A tyrosine on a strand, flanked by two glutamates, is the most distinctive residue of this site on a YheU family protein from Catenulispora. Other aromatic side chains and an acidic loop lie nearby. The binder is an antibody Fv, made of a VH and a VL chain. All structures and binding outcomes here are computer predictions, not measurements.

Target sequence: MDRVDLEALVVRLVDQVQRDGYAVEYEVEDPASLRELLRHEARHRGIRIQTGTVTADERAVWVYRPAEGESPRTSEEAE

Starting design: VH: QVQLVQSGAEVKKPGASVKVSCKASGYDITILQIHWVRQAPGQGLEWMGYIFPAKGRTKYNEKFRGKATMTSDTSASTAYMELSSLRSDDTAVYYCARPQVRTYSFDYWGQGTTVTVSS VL: DIVMTQSPSTLSASVGDRVTITCKASQDINNNPAWYQQKPGKAPKLLISDASTLQSGVPSRFSGSGSGTEFTLTISSLQPDDFATYFCQQHKKTPLTFGQGTKLEIK

Folding the sequences together gives this model.
């Protein structure tokens, strides 16, 4: 996936998590890079998110916006 | 309050098919996958696969590819699983379940649908 | 597929006993597993996620521990409501797999 497509994906996923509280993308080429970019975009917007993976074989990345007051320590892979 | 309510028990003959429904309430069905798990009489739990309605994505346990077909109707807040070409060893309780946000640990389950296949 | 093997298959115990159920994974699943309780005619109930995270409304006498390939569910002081079948489950890889179950019976 080229850089422009990846940036568009990040914007779409963060938009969705702001709207719906949750987003997930499957078959991610580089889950670690996507998670880093999602965290960067969230910081830029001033929102707190958590990210993680589900199964190793699906290469899925989830993004979650905790409710205000919800503990961020409920996920080992959350930030 | 999140709840999954399944369709009632079914008795079928070999070769028939059955479609089990799972109606979700208390949340938007599109935000998470609905998984299906079977339990044959006196047996353990067996993961069959899931549907993710928001993406139209399905994932099947290879054991059940061609046997099970998972669909959804988001306007009815309902997931479906159809079993085709039923055999006696398809006799089981079939559960729908919703995972937690971050994992495939299932914190909400339907009450189960018993499917009995007999000659 | 990741095979989850529980031991023992059946456990007889008395109210007040400390009981331990073991689950072994055929490969490293980190701190992944969940534990479920199931009573006859009922759906499974999630007790523990991520090896040791107690679910809301589950009594504190339940605890989980372990990492890698070996995990335990412990009930510190068995109560009458705890007689049931228990399953472990991994979600490191699809297909998701459960242990074969441990039936906890009154001695």
């Amino acid at each position: 996936m080229d850089r422009v497509d990846l940036e568009a994906l990040v914007v779409r996923l963060v938009d969705q998590v702001q709207r719906d509280g949750y987003a997930v993308e499957y078959e991610v080429e580089d889950p670690a890079s996507l998670r880093e970019l999602l965290r960067h975009e969230a910081r830029h917007r001033g929102i707190r998110i958590q990210t993680g993976t589900v199964t190793a074989d699906e290469r899925a990345v989830w993004v979650y916006r905790p409710a205000e007051g919800e503990s961020p320590r409920t996920s080992e892979e959350a930030e | 309050q999140v709840q999954l309510v399944q369709s009632g028990a079914e008795v079928k003959k070999p070769g028939a098919s059955v479609k089990v429904s799972c109606k979700a309430s208390g949340y938007d069905i599109t935000i998470l996958q609905i998984h299906w798990v079977r339990q044959a009489p006196g047996q353990g739990l067996e993961w069959m696969g899931y549907i993710f309605p928001a993406k139209g994505r399905t994932k099947y346990n290879e054991k059940f590819r061609g046997k099970a077909t998972m669909t959804s109707d988001t306007s009815a807040s309902t997931a479906y699983m159809e079993l085709s070409s039923l055999r006696s060893d398809d006799t089981a309780v079939y559960y729908c379940a919703r995972p937690q946000v971050r994992t495939y640990s299932f914190d909400y389950w339907g009450q189960g649908t018993t499917v009995t296949v007999s000659s | 597929d990741i095979v989850m093997t529980q031991s023992p298959s059946t456990l007889s115990a008395s109210v007040g006993d400390r009981v331990t159920i073991t689950c072994k994974a055929s490969q490293d699943i980190n701190n992944n597993p969940a534990w479920y309780q199931q009573k006859p005619g009922k759906a499974p109930k999630l007790l523990i996620s991520d090896a040791s995270t107690l679910q809301s409304g589950v009594p504190s006498r339940f605890s989980g521990s372990g990492s890698g390939t070996e995990f335990t569910l412990t009930i510190s002081s068995l109560q009458p409501d705890d007689f049931a079948t228990y399953f472990c489950q991994q979600h490191k890889k699809t297909p998701l797999t459960f242990g074969q179950g441990t039936k906890l019976e009154i001695k």

Numbering runs sequentially along each chain, with no antibody scheme applied. Binder residues always carry VH or VL, and residues without a chain label belong to the target.

At the start, the central tyrosine, Y26, lies against VH F52 and hydrogen bonds with VH Q33. Y22 meets VH L32 and VH V101, while VH R102 rests on W62. VH Y104 and VL T94 reach the loop running from V54 to E58.

Trial 1 combines I to S at VH position 31 with Q to V at VH position 33, and predicted affinity rises. Both sit in CDR-H1. The isoleucine only grazes Y22, whereas the serine lies against it and forms a hydrogen bond. The valine replaces the glutamine's hydrogen bond to Y26 with packing and a backbone hydrogen bond. Closer contact with these tyrosines may outweigh losses that include the salt bridge from VH R57 to E58, though neither substitution can be credited alone. This variant becomes the working design.

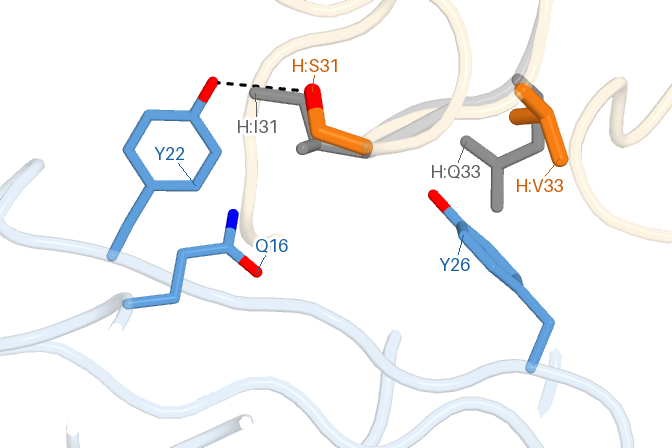
VH I31S and VH Q33V near Q16, Y22 and Y26, with the old binder laid onto the new pose, old side chains in gray, new ones in orange and target residues in blue. Here and below, any dashes link polar atoms that lie close in one sampled model; only those that persist from model to model count as bonds in the text.

Trial 2 changes S to K at VH position 31, leaving predicted affinity about level. The lysine gives up the serine's contacts with Y22 and leans on Q16, close to the positive charge of R19. The new packing may offset those drawbacks. Serine stays.

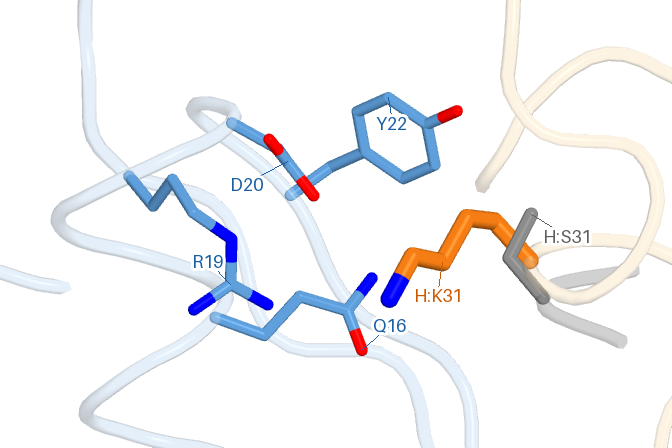
VH S31K with target Q16, R19, D20 and Y22.

In trial 3, V to D at VH position 101 weakens the modelled interaction. This CDR-H3 residue contacts Y22 either way, but hydrogen bonds from VH S31 to Y22 and VH V33 to Y26 disappear, as does a salt bridge from VH R57 to E27. A carboxylate is costly to pull out of water, and placing one against an aromatic ring probably unsettles the surrounding fit.

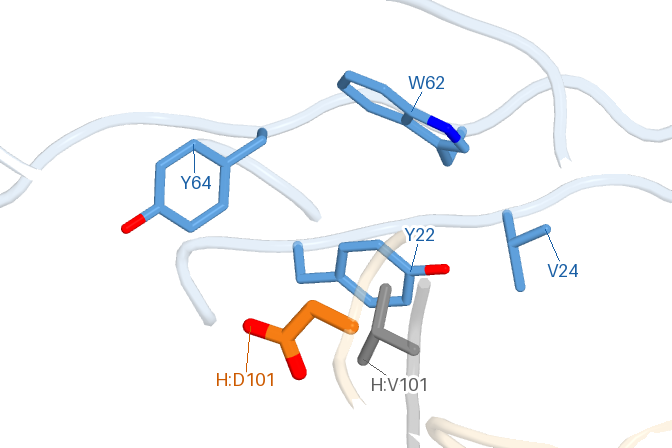
VH V101D among target Y22, V24, W62 and Y64.

Trial 4 substitutes V to I at VH position 101, which is predicted to be tolerated, without a gain. Isoleucine rests on Y22 just as valine does. Together with the aspartate result, this suggests that nonpolar character matters more here than one extra carbon. The working design keeps valine.

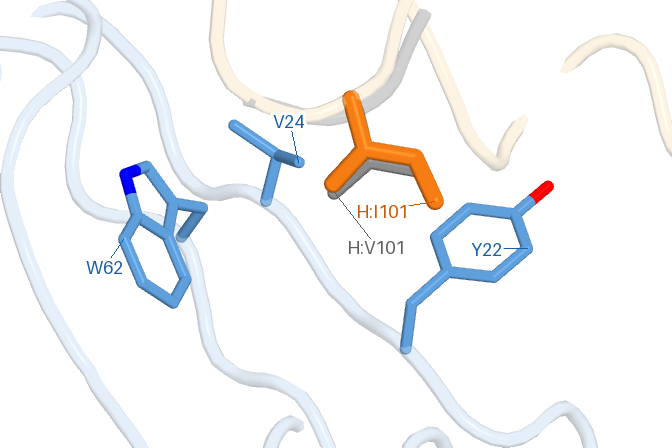
VH V101I beside target Y22, V24 and W62.

Trial 5 pairs V to W at VH position 33 with F to S at VH position 52, giving a poorer predicted binder. Tryptophan preserves the valine's packing and backbone hydrogen bond with Y26. The serine in CDR-H2, however, finds no lasting partner where phenylalanine lay against Y26, and VH S31 loses its hydrogen bond to Y22. Added bulk at one position, lost packing at the other, or both could be responsible.

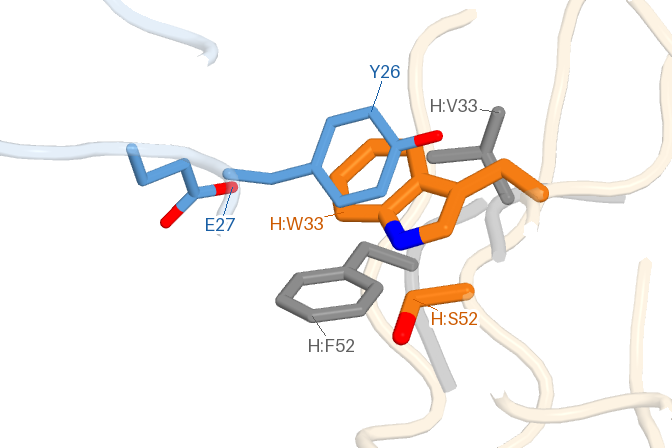
VH V33W and VH F52S with target Y26 and E27.

With K to N at VL position 92, trial 6 leaves the modelled interaction essentially unchanged. Both side chains merely brush T55 and A56, so this CDR-L3 position seems to contribute little. The lysine remains.

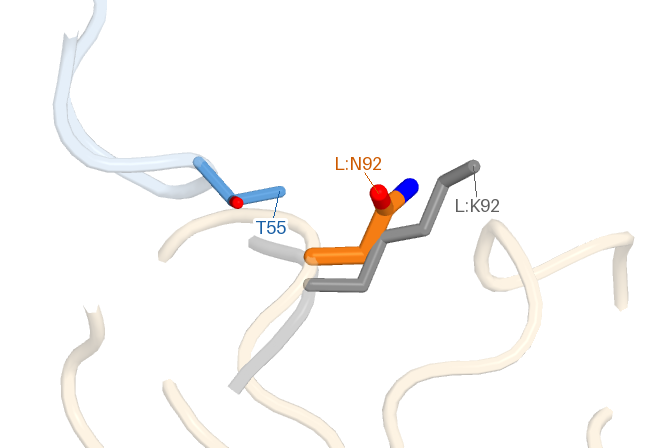
VL K92N near target T55.

Trial 7, R to Y at VH position 57, is expected to reduce affinity. The arginine in CDR-H2 lies along E27 and forms a salt bridge with it. Tyrosine contacts both Y26 and E27, and VL H91 gains a backbone hydrogen bond with A56, but these apparently fail to make up for the lost polar pairing with the glutamate.

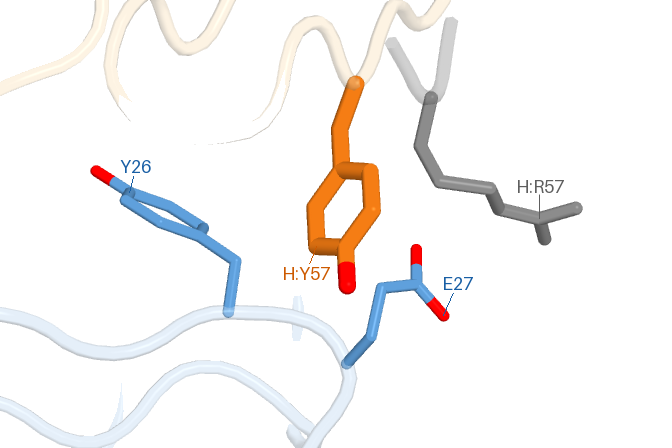
VH R57Y beside target Y26 and E27.

Trial 8, R to S at VH position 57, is expected to enhance affinity. Serine also gives up the salt bridge, but offers E27 a hydrogen bond. Meanwhile VH K55 bonds to the backbone of Y26 and VH Y104 settles against that residue, although a salt bridge from VL D50 to R73 is lost. A short polar side chain may satisfy E27 while letting its neighbours close in. The serine joins the working design.

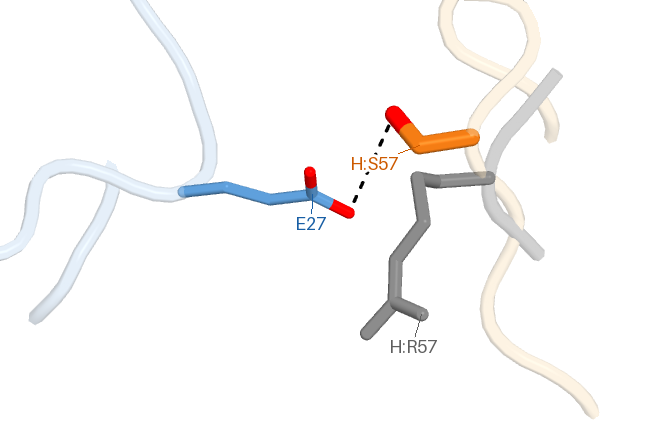
VH R57S next to target E27.

In trial 9, R to S at VH position 102 makes little difference to predicted affinity. Serine retains both the contact with W62 and the main-chain hydrogen bond with T55, suggesting that neither requires arginine's length or charge. The substitution is not carried forward.

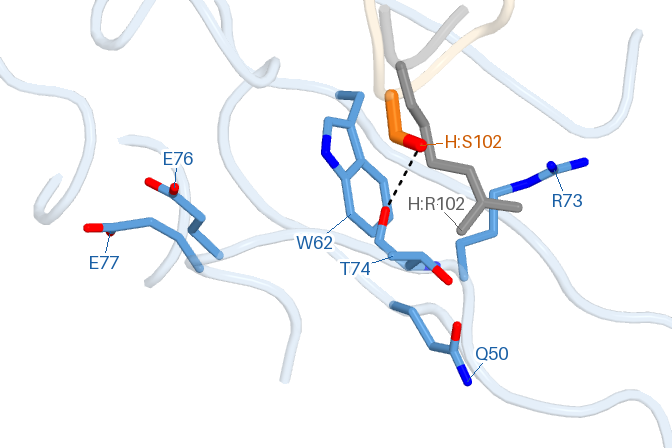
VH R102S with target residues including Q50, W62 and R73.

Trial 10 changes F to N at VH position 52, and the modelled interaction gets stronger. Asparagine still lies against Y26 and adds a hydrogen bond to E27, which a phenyl ring cannot supply. The salt bridge between VL D50 and R73 also returns. A small amide seems well matched to a spot where aromatic and acidic residues adjoin, and the working design takes it on.

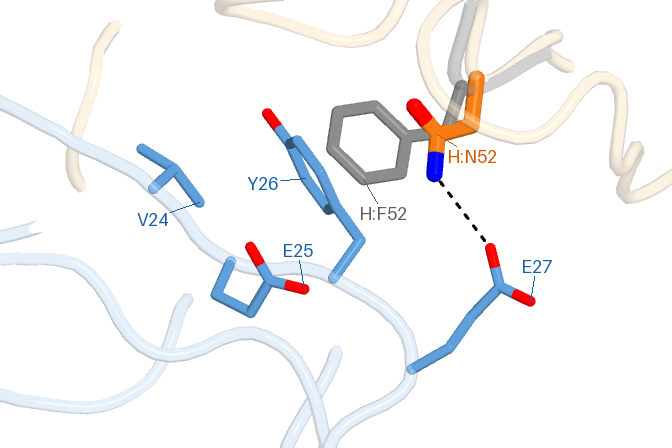
VH F52N along target V24, E25, Y26 and E27.

Trial 11 makes the substitution S to H at VH position 57, and predicted affinity holds steady. Histidine keeps the hydrogen bond to E27 and adds packing against it, to no evident benefit. Serine is retained.

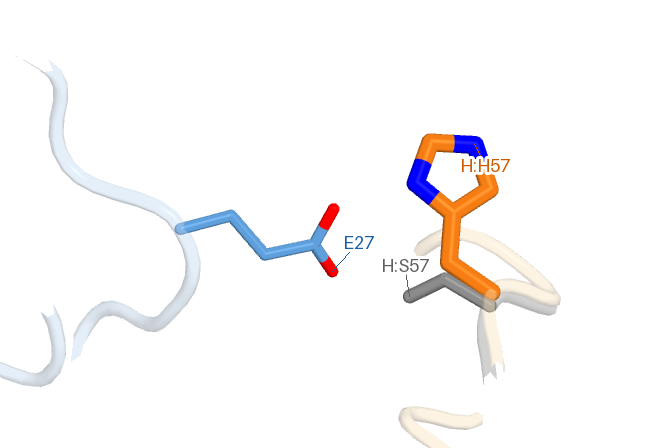
VH S57H next to target E27.

In trial 12, V to D at VH position 33 is predicted to be severely damaging. The packing and backbone hydrogen bond with Y26 survive, but the new carboxylate sits near the target's D57, and VH N52 loses its hydrogen bond to E27. Repulsion between the acids, along with the cost of shielding a charge from water, is the likely cause.

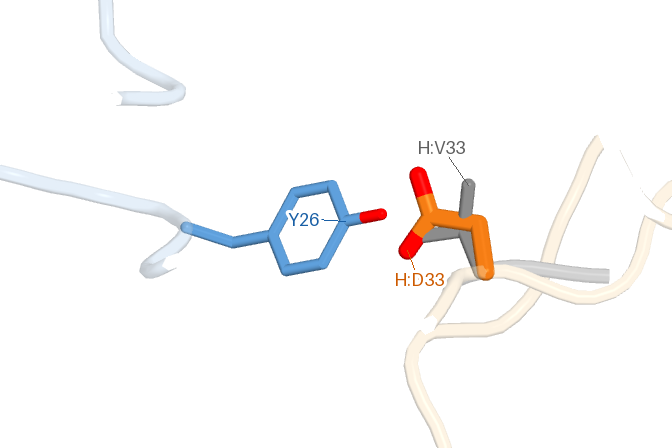
VH V33D against target Y26.

Trial 13, H to Y at VL position 91, yields a comparable predicted binder. Either ring only skims T55 and A56, and the loss of contact between VH R102 and R73 has no apparent cost. The working design keeps histidine.

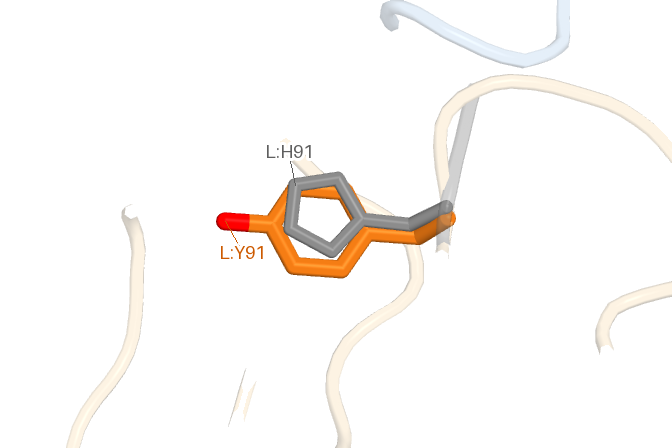
VL H91Y, with no target residue close enough to be drawn.

Trial 14 brings together Y to Q at VH position 50 and N to Y at VH position 52, and predicted affinity falls. The glutamine scarcely reaches D57, the hydrogen-bond partner of VH Y50. The new tyrosine lies on Y26 but lacks the asparagine's bond to E27. VH K55 trades its hold on the Y26 backbone for a salt bridge with E27, and VH S31 slips off Y22. Each substitution removes a hydrogen bond to an acid, so either could explain the decline.

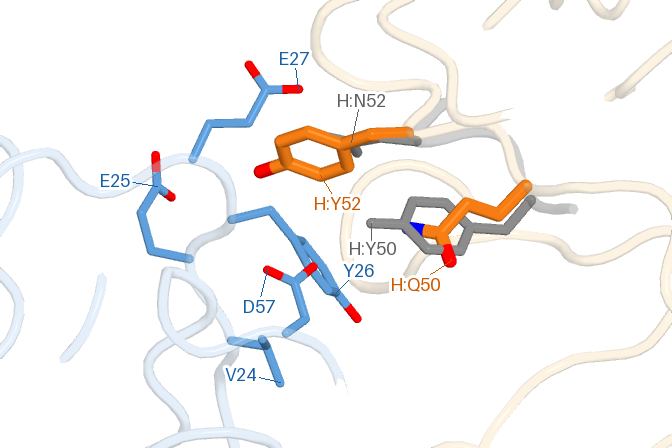
VH Y50Q and VH N52Y with target V24, E25, Y26, E27 and D57.

Trial 15 couples V to F at VH position 33 with T to V at VL position 94, producing a much poorer predicted binder. Locally, little changes: phenylalanine keeps the contacts with Y26, and the VL residue stays at the fringe of A56. Elsewhere, VH S31 loses Q16 and Y22, and VH Y50 loses its bond to D57. The larger ring may displace its neighbours, but its effect cannot be separated from that of the VL substitution.

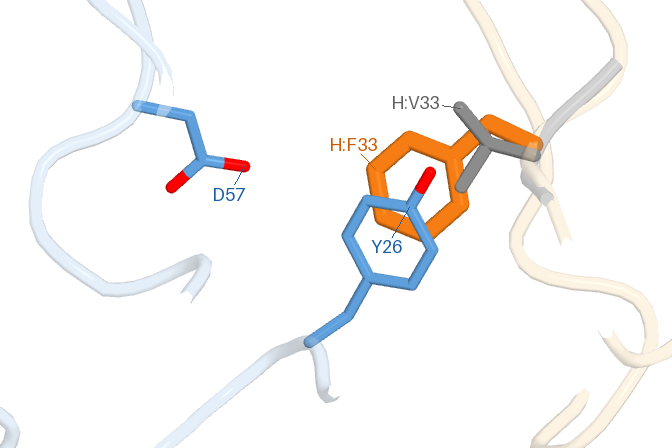
VH V33F with target Y26 and D57.

Trial 16 repeats K to N at VL position 92 on the current working design, and the predicted effect is again neutral. As before, neither residue makes more than glancing contact with T55 and A56, and lysine stays.

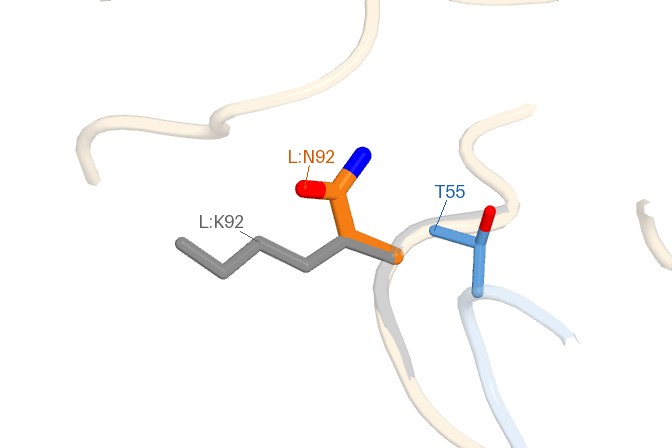
VL K92N beside target T55.

In trial 17, L to T at VH position 32 and R to Y at VH position 102 together weaken the modelled interaction. Leucine nestles against Y22 and V24, whereas the shorter threonine only grazes Y26, and adjacent VH S31 loses Q16 and Y22. The tyrosine keeps the arginine's backbone bond with T55 and its packing on W62, Y64 and R73, while shedding a hydrogen bond to Q50 and a like-charge approach to R73. Since serine is tolerated at VH position 102 in an earlier design, losing the leucine is the likelier cause, though it is not tested alone.

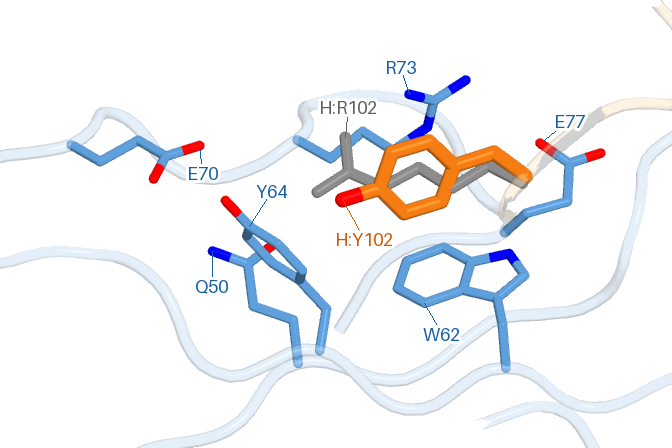
VH R102Y among target residues including Q50, W62, Y64 and R73.

Trial 18 changes S to T at VH position 57, with no appreciable shift in predicted affinity. Threonine preserves the hydrogen bond to E27 and adds some packing. As with histidine, the extra contact appears to bring nothing, and serine remains.

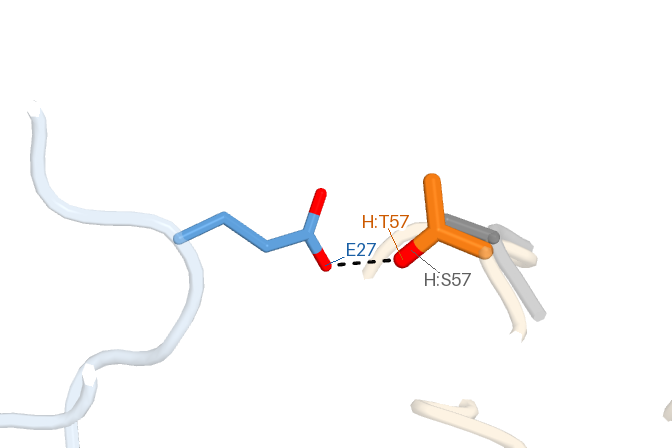
VH S57T next to target E27.

The best design overall is the one from trial 10, a far better predicted binder than the start. Its substitutions all lie in VH: I to S at position 31, Q to V at 33, F to N at 52 and R to S at 57.

Final design: VH: QVQLVQSGAEVKKPGASVKVSCKASGYDITSLVIHWVRQAPGQGLEWMGYINPAKGSTKYNEKFRGKATMTSDTSASTAYMELSSLRSDDTAVYYCARPQVRTYSFDYWGQGTTVTVSS VL: DIVMTQSPSTLSASVGDRVTITCKASQDINNNPAWYQQKPGKAPKLLISDASTLQSGVPSRFSGSGSGTEFTLTISSLQPDDFATYFCQQHKKTPLTFGQGTKLEIK

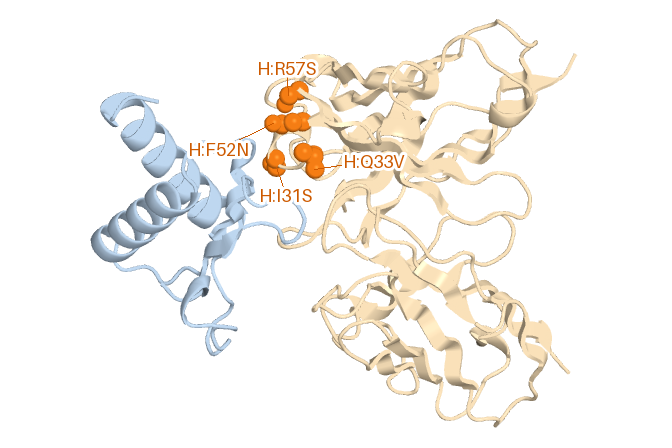
The whole final complex, with the target in pale blue, the binder in pale orange and the side chains that differ from the start as orange spheres.

Against this target, the predictions favor an interface carried mainly by VH, with modest nonpolar side chains on the aromatic patch. That means VH L32 against Y22 and V24, VH V33 against Y26, and valine or isoleucine at VH position 101 against Y22. Beside them, VH S31 contacts Q16 and Y22, although lysine does about as well.

Near the acidic residues, they favor well-placed hydrogen-bond donors. E27 is best served by asparagine at VH position 52 and by serine, threonine or histidine at VH position 57. In the final model, VH Y50 and VH Y104 bond to D57, while salt bridges join VH K55 to E25 and VL D50 to R73. VH position 102 holds T55 through its backbone and accepts serine as well as arginine, and VL positions 91 and 92 are indifferent to the substitutions tried.

The predictions argue against aspartate at VH position 101 and especially at VH position 33, and against the longer arginine or tyrosine at VH position 57. With less certainty, because the evidence comes from paired substitutions, they also disfavor large rings at VH position 33, serine or tyrosine at VH position 52, and giving up VH L32 or VH Y50.